# Minibinder mutations at the interface with Monoglobus hypoxanthine phosphoribosyltransferase

Target, hypoxanthine phosphoribosyltransferase from Monoglobus: MKNMKIKEIMFTENDIDGIVSELADKINSDYKDCQSLTLICVLKGSVIFTADLIRKLKIPDIDLNFISASSYGDSDISCGEVKFESVKEFNVSNNDVLVIEDIVDTGKTLKKLVGYLKGKSPKSLKVCGMFDKPERRSVEFEPDYIGRSIPDKFIVGYGLDYAEKYRNLPYVAVVEEETV

Starting minibinder: GDDDDDDDEEDKELTKKIKEVIEKLMKIFAEEGDEEELSFVQALLRAVEKIQAEDDADDDKMRKRLNRKFRRALLEYLEELLAKEEAERKKKQ

Here is the predicted structure of the unmutated complex.
Amino acid sequence: MKNMKIKEIMFTENDIDGIVSELADKINSDYKDCQSLTLICVLKGSVIFTADLIRKLKIPDIDLNFISASSYGDSDISCGEVKFESVKEFNVSNNDVLVIEDIVDTGKTLKKLVGYLKGKSPKSLKVCGMFDKPERRSVEFEPDYIGRSIPDKFIVGYGLDYAEKYRNLPYVAVVEEETV
Amino acid sequence: GDDDDDDDEEDKELTKKIKEVIEKLMKIFAEEGDEEELSFVQALLRAVEKIQAEDDADDDKMRKRLNRKFRRALLEYLEELLAKEEAERKKKQ
Repeated sequence: MKNMKIKEIMFTENDIDGIVSELADKINSDYKDCQSLTLICVLKGSVIFTADLIRKLKIPDIDLNFISASSYGDSDISCGEVKFESVKEFNVSNNDVLVIEDIVDTGKTLKKLVGYLKGKSPKSLKVCGMFDKPERRSVEFEPDYIGRSIPDKFIVGYGLDYAEKYRNLPYVAVVEEETV
Repeated sequence: GDDDDDDDEEDKELTKKIKEVIEKLMKIFAEEGDEEELSFVQALLRAVEKIQAEDDADDDKMRKRLNRKFRRALLEYLEELLAKEEAERKKKQ
């Protein structure tokens, strides 16, 4: 990683609040008769988005769960297998389930997570992503809710990192390699 | 009402506990040079402070209840993360 700098702000903090409010409105409308919703927040990038989204929901009971996904090893040999871990066991059987993700790009991890959760017989299962990079898709996968589709650029902030930096920014920015 | 006052105290106690665990994690990650993990817990600290500030400024009972559920879930995760990191440090020593 070389010196990278913020080229431009793509979404301000106010823009993000508006986008999250739009998502919440759609979810609240679709789930208007739902008494209990199981939220599954995909660690790590989705936590900030989940925090903003959950306080705008009007569903009476929310069961929030964190799940992490990792590939076995860093080598090509271990590709294709994904391990899902959670702090505590949670029950999705016969529950309405909504998966929260910060960005949908290839769709590989989310497709596997959806398959894993479907194996537990939820009443319903949907996926919400704050951002979508549909040009990066490498499997057939369509999220049910998307905040914004974005171009294939390096973006940081609002839980998104580049080279282990910028995750804590309250806005989303495009980064580029620094030039003289 | 009266139940709201008890809930507000729980929210502040949860926030305090979350911040204490984050401070311990920040120290561990800074000492180990884990910049990705440090950036992550810094983002969590800001999110928790934002939630508490909004709860202090607004008397929306539904929002406060949902934020409390987020705090509880987050605290459980952070305590498990801290326990894993502390166990790993003992193995290295």

All structures and outcomes here are computational predictions, with no experimental check.

## Alanine in place of Glu37

This mutation in the binder's second helix is predicted to weaken binding. Glutamate forms a salt bridge with target Lys44, whereas alanine makes no steady contact, so the lost charge pair is the likely cost. The starting design remains the incumbent.

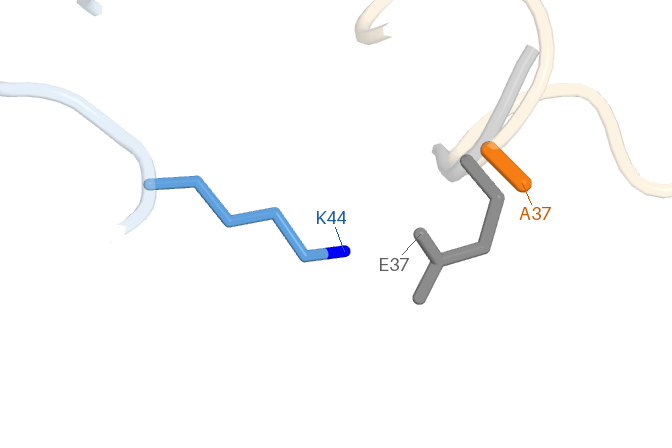
Alanine in place of Glu37 near target Lys44, with the old side chain gray, the new one orange and target residues blue. Throughout, dashed lines are the polar contacts of just the one model drawn; some don't hold up in repeat predictions, and the text doesn't count them.

## Isoleucine in place of Arg63, phenylalanine in place of Ala73, lysine in place of Glu76

Predicted binding is weaker with these third-helix mutations. Isoleucine largely gives up arginine's packing against target Arg55, and phenylalanine keeps target Phe66 but trades Leu64 for Val87. Lysine also rests on Val87, losing glutamate's salt bridge to target Lys88. Any of these changes could be responsible.

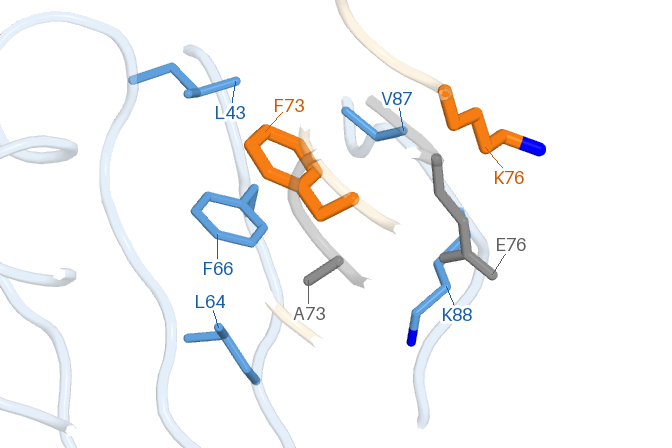
Phenylalanine in place of Ala73 and lysine in place of Glu76, with target Leu64, Phe66, Val87 and Lys88.

## Phenylalanine in place of Met62, proline in place of Leu66, glutamine in place of Ala73

Together, these third-helix mutations are predicted to weaken binding. Phenylalanine loses methionine's faint contacts with target residues 57–60. Proline only grazes target Ile54, where leucine packs against Ile54, Leu57 and Ile62. Glutamine keeps target Leu64 and exchanges Phe66 for a hydrogen bond to the Ile62 backbone. Proline may distort the helix, but its effect is not isolated.

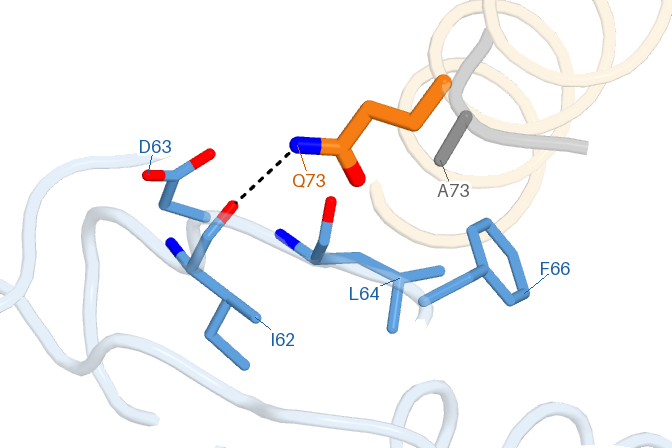
Glutamine in place of Ala73, with target Ile62, Asp63, Leu64 and Phe66.

## Glutamine in place of Phe40, valine in place of Arg46, tyrosine in place of Lys69

The mutant has weaker predicted binding, and its pose shifts. Phenylalanine's packing on target Lys44, Val47 and Arg167 gives way to glutamine contacts with Leu43 and Ser68. Valine packs on target Arg167 and Asn168 without arginine's hydrogen bond to the latter's backbone. Tyrosine replaces a salt bridge to target Asp61 with hydrogen bonds to the Ile62 and Leu64 backbone. The new contacts apparently do not compensate.

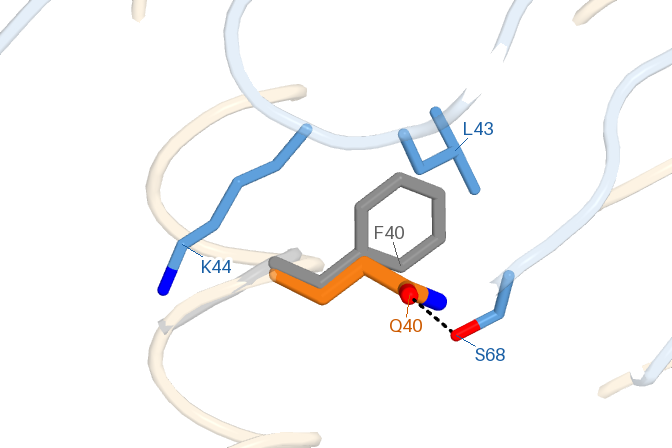
Glutamine in place of Phe40, with target Leu43, Lys44 and Ser68 and the old binder overlaid on the new pose.

## Valine in place of Phe40

Predicted binding is much weaker with this single second-helix mutation. Valine still meets target Lys44 and Arg167 but not Val47, which binder Phe70 also loses. The large ring probably fills a hydrophobic space that valine cannot span.

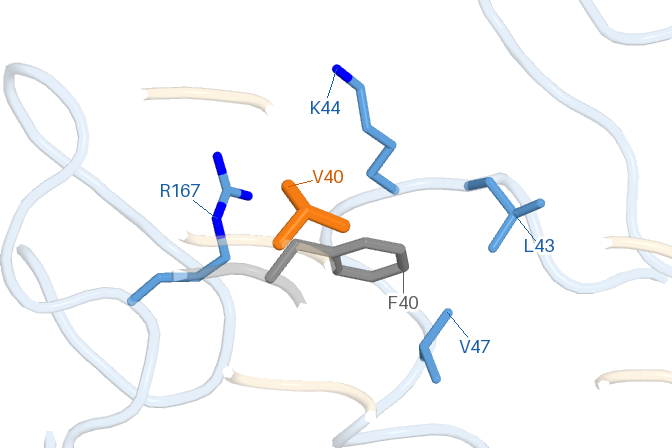
Valine in place of Phe40, with target Leu43, Lys44, Val47 and Arg167.

## Histidine in place of Ser39, tryptophan in place of both Glu76 and Tyr77

This combination is predicted to weaken binding. Histidine, like serine, only skims the target's Glu164 loop, and Trp77 retains tyrosine's packing on target Leu43, Phe66 and Val87. Trp76 leans on Val87 but forfeits the salt bridge to target Lys88, a plausible though unproven cause.

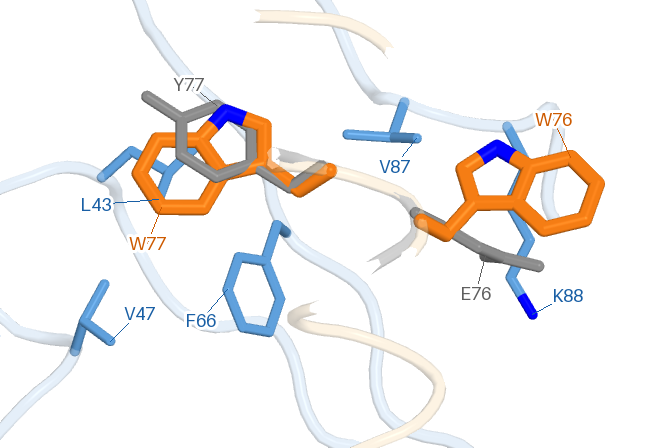
Tryptophan in place of Glu76 and Tyr77, with target Leu43, Val47, Phe66, Val87 and Lys88.

## Proline in place of Tyr77

Here predicted binding is far weaker. Proline keeps none of tyrosine's packing on target Leu43, Phe66 and Val87, and binder Lys69 and Phe70 also lose contacts. Lacking a backbone amide hydrogen, proline probably disturbs the third helix, so the result need not imply a requirement for tyrosine.

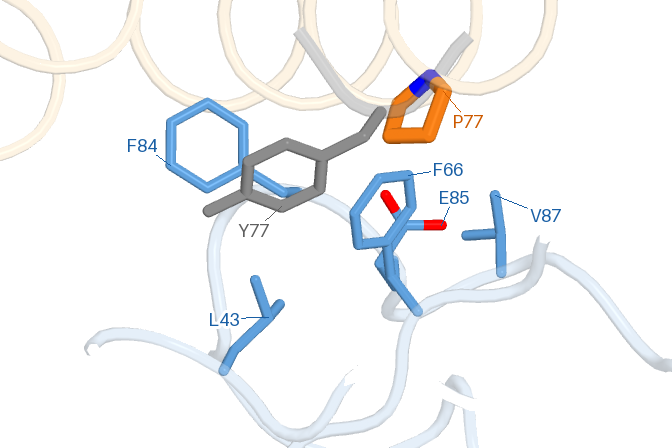
Proline in place of Tyr77, with target Leu43, Phe66 and Val87 among the residues shown.

## Glutamine in place of Glu35

Predicted binding is essentially unchanged. Both side chains only brush target Glu164 from the binder's second helix, suggesting that this charge matters little. The incumbent stays.

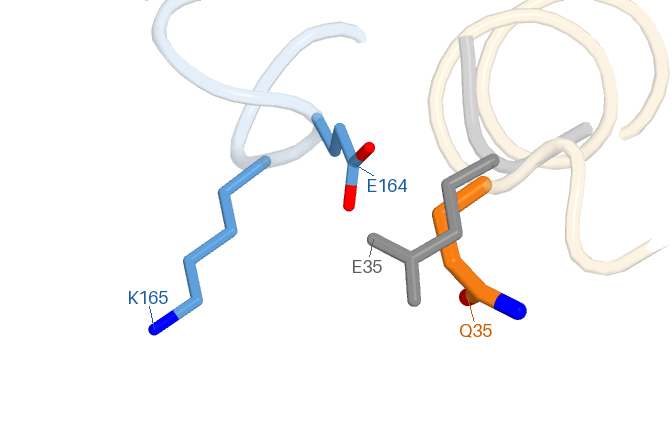
Glutamine in place of Glu35, with target Glu164 and Lys165.

## Glycine in place of Leu66

This mutation is predicted to strengthen binding, and the mutant becomes the incumbent. Leucine packs on target Ile54, Leu57 and Ile62, while glycine scarcely reaches Ile54 and Arg55, so local contacts do not explain the gain. Elsewhere, binder Ser39 gains a hydrogen bond to the backbone of target Glu164, and binder Glu36 no longer sits close to the like charges of target Asp161 and Glu164. Removing bulk from the third helix may let the binder settle more favorably.

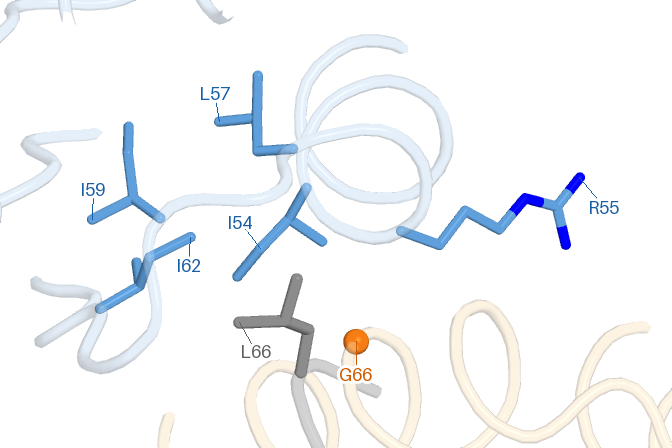
Glycine in place of Leu66, with target Ile54, Arg55, Leu57, Ile59 and Ile62.

## Asparagine in place of Met62

Against the new incumbent, predicted binding is weaker. Binder Met62 now packs along target Lys56, Leu57 and Lys58, whereas asparagine makes only glancing contact with Arg55. A long, flexible, nonpolar side chain seems to suit this surface.

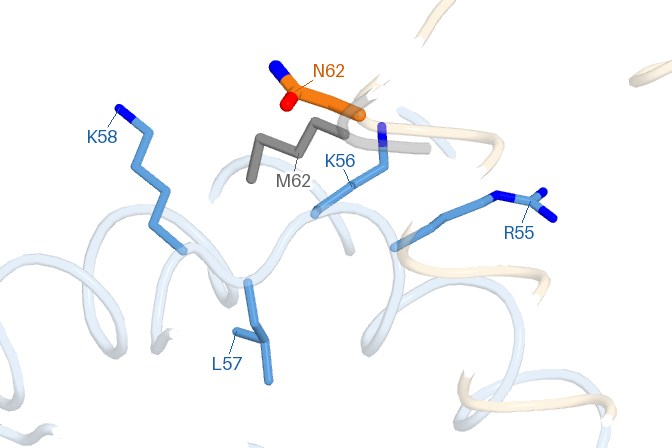
Asparagine in place of Met62, with target Arg55, Lys56, Leu57 and Lys58.

## Glutamate in place of Ala57

The mutation leaves predicted binding about the same and is not kept. Neither residue at this second-helix position contacts the target steadily. Binder Arg65 gains hydrogen bonds to the backbone of target Ile59 and Pro60, without evident benefit.

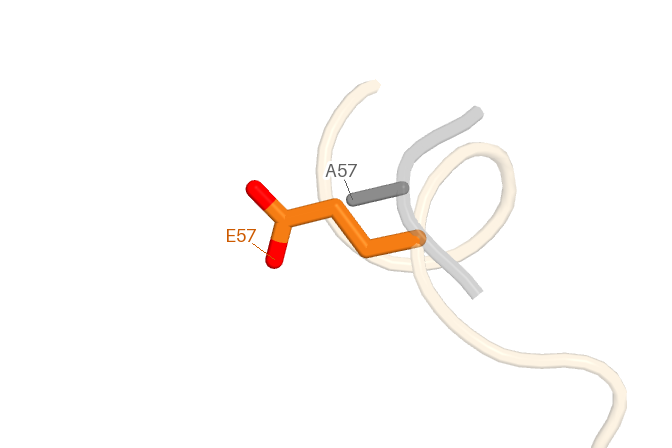
Glutamate in place of Ala57, with no target residue close enough to draw.

## Tryptophan in place of Glu36

Tryptophan here is predicted to weaken binding greatly. It packs against target Lys44, Asp161, Glu164 and Arg167 but removes glutamate's salt bridge to Lys44, and binder Ser39 loses its packing on Glu164. A bulky ring appears to be a poor substitute for a carboxylate in this charged patch.

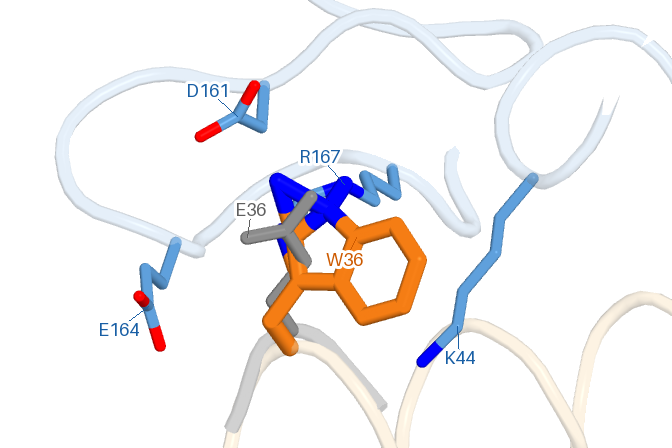
Tryptophan in place of Glu36, with target Lys44, Asp161, Glu164 and Arg167 and the old binder overlaid on the new pose.

## Aspartate in place of Glu37, glutamate in place of Ala43, valine in place of Phe70

Predicted binding is much weaker for this mutant. Aspartate preserves the salt bridge to target Lys44, and the new glutamate adds a salt bridge to target Arg167 and a hydrogen bond to the Asn168 backbone. Valine keeps target Leu64 and touches Ile54, but loses phenylalanine's packing on Val47 and Ala51. That hydrophobic loss is a reasonable suspect, although it is not tested alone.

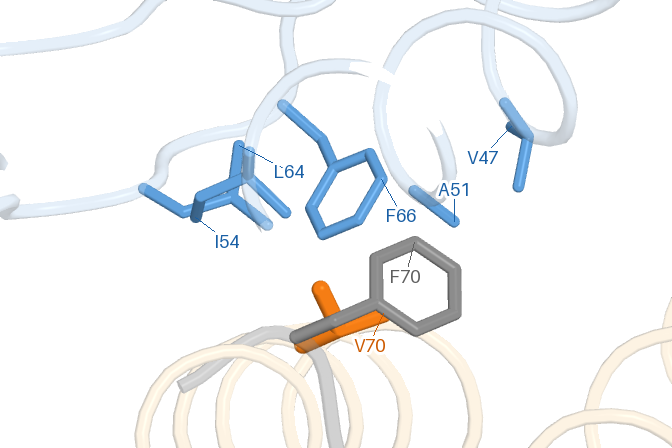
Valine in place of Phe70, with target Val47, Ala51, Ile54, Leu64 and Phe66.

## Isoleucine in place of Lys69, glutamate in place of Tyr77, valine in place of Glu80

With these third-helix mutations, predicted binding is stronger, and the mutant becomes the incumbent. Isoleucine packs on target Ile54 and Ile62, which lysine only brushes in the previous incumbent. Valine extends the packing at position 80 from target Val87 to Lys88. Glu77 keeps only target Phe66 among tyrosine's partners, showing that the ring is dispensable in this combination. Better nonpolar packing may explain the gain, but no single mutation can be credited.

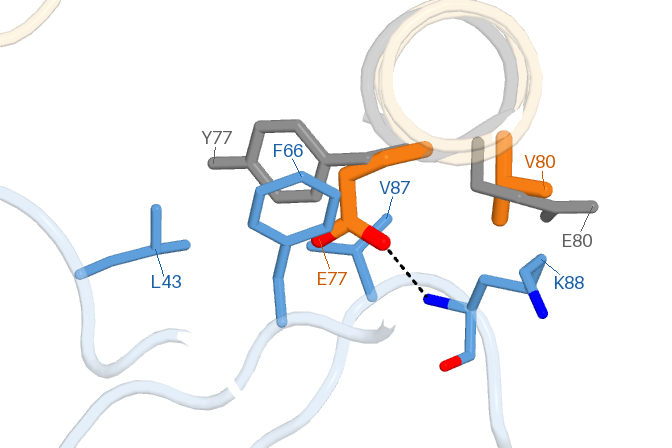
Glutamate in place of Tyr77 and valine in place of Glu80, with target Leu43, Phe66, Val87 and Lys88.

## Leucine in place of Phe40, proline in place of Leu74, tryptophan in place of Glu76

This set is predicted to weaken binding severely, and the binder can no longer be placed reliably, so its new contacts are unknown. The mutations remove the ring that packs on target Leu43, Lys44, Val47 and Arg167, put proline in the third helix near target Phe66, and eliminate the salt bridge to target Lys88. Each could contribute.

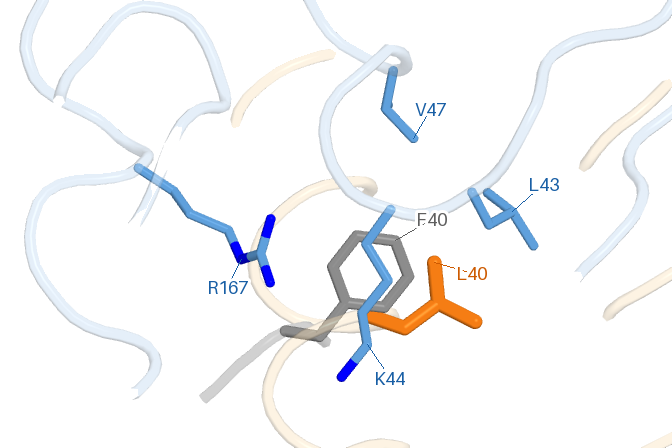
Leucine in place of Phe40, with target Leu43, Lys44, Val47 and Arg167.

## Isoleucine in place of Asp3

No appreciable change in binding is predicted. This position in the binder's first helix has no steady target contact with either side chain, and the incumbent stays.

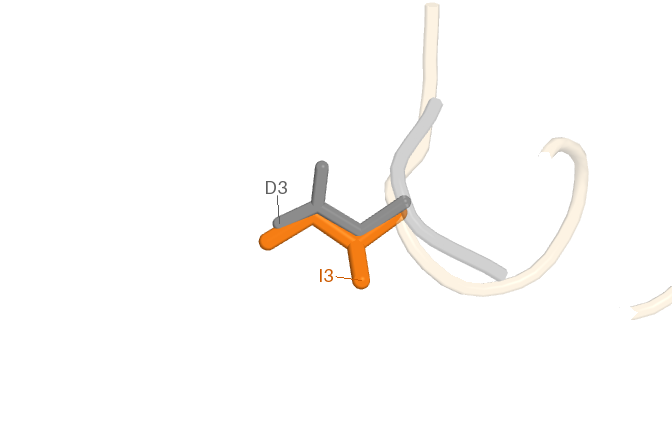
Isoleucine in place of Asp3, with no target residue close enough to draw.

## The final design and what the predictions favor

The best design carries glycine in place of Leu66, isoleucine in place of Lys69, glutamate in place of Tyr77 and valine in place of Glu80. Its interface is confidently modelled, and its predicted binding is much stronger than the starting design's.

Final sequence: GDDDDDDDEEDKELTKKIKEVIEKLMKIFAEEGDEEELSFVQALLRAVEKIQAEDDADDDKMRKRGNRIFRRALLEELEVLLAKEEAERKKKQ

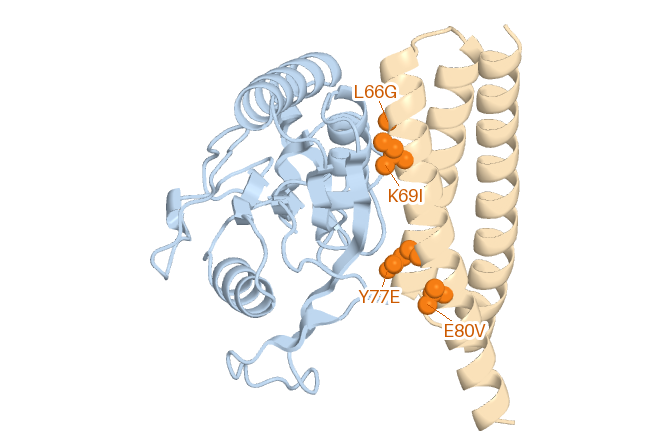
The final complex, with the target pale blue, the binder pale orange and side chains that differ from the start as orange spheres.

The predictions favor an interface built on the binder's second and third helices. Aromatic bulk at binder position 40 covers target Leu43, Lys44, Val47 and Arg167, and, on less direct evidence, position 70 needs similar bulk against Val47, Ala51 and Leu64. Acidic residues at binder positions 36 and 37 pair with target Lys44, and one at 76 probably helps through target Lys88.

Along the third helix, methionine is favored at 62 and glycine over leucine at 66, while branched nonpolar residues at 69 and 80 are supported only together with Glu77. The predictions argue against proline in this helix, shrinking the central phenylalanines, and trading the acidic partners of target lysines for bulky rings.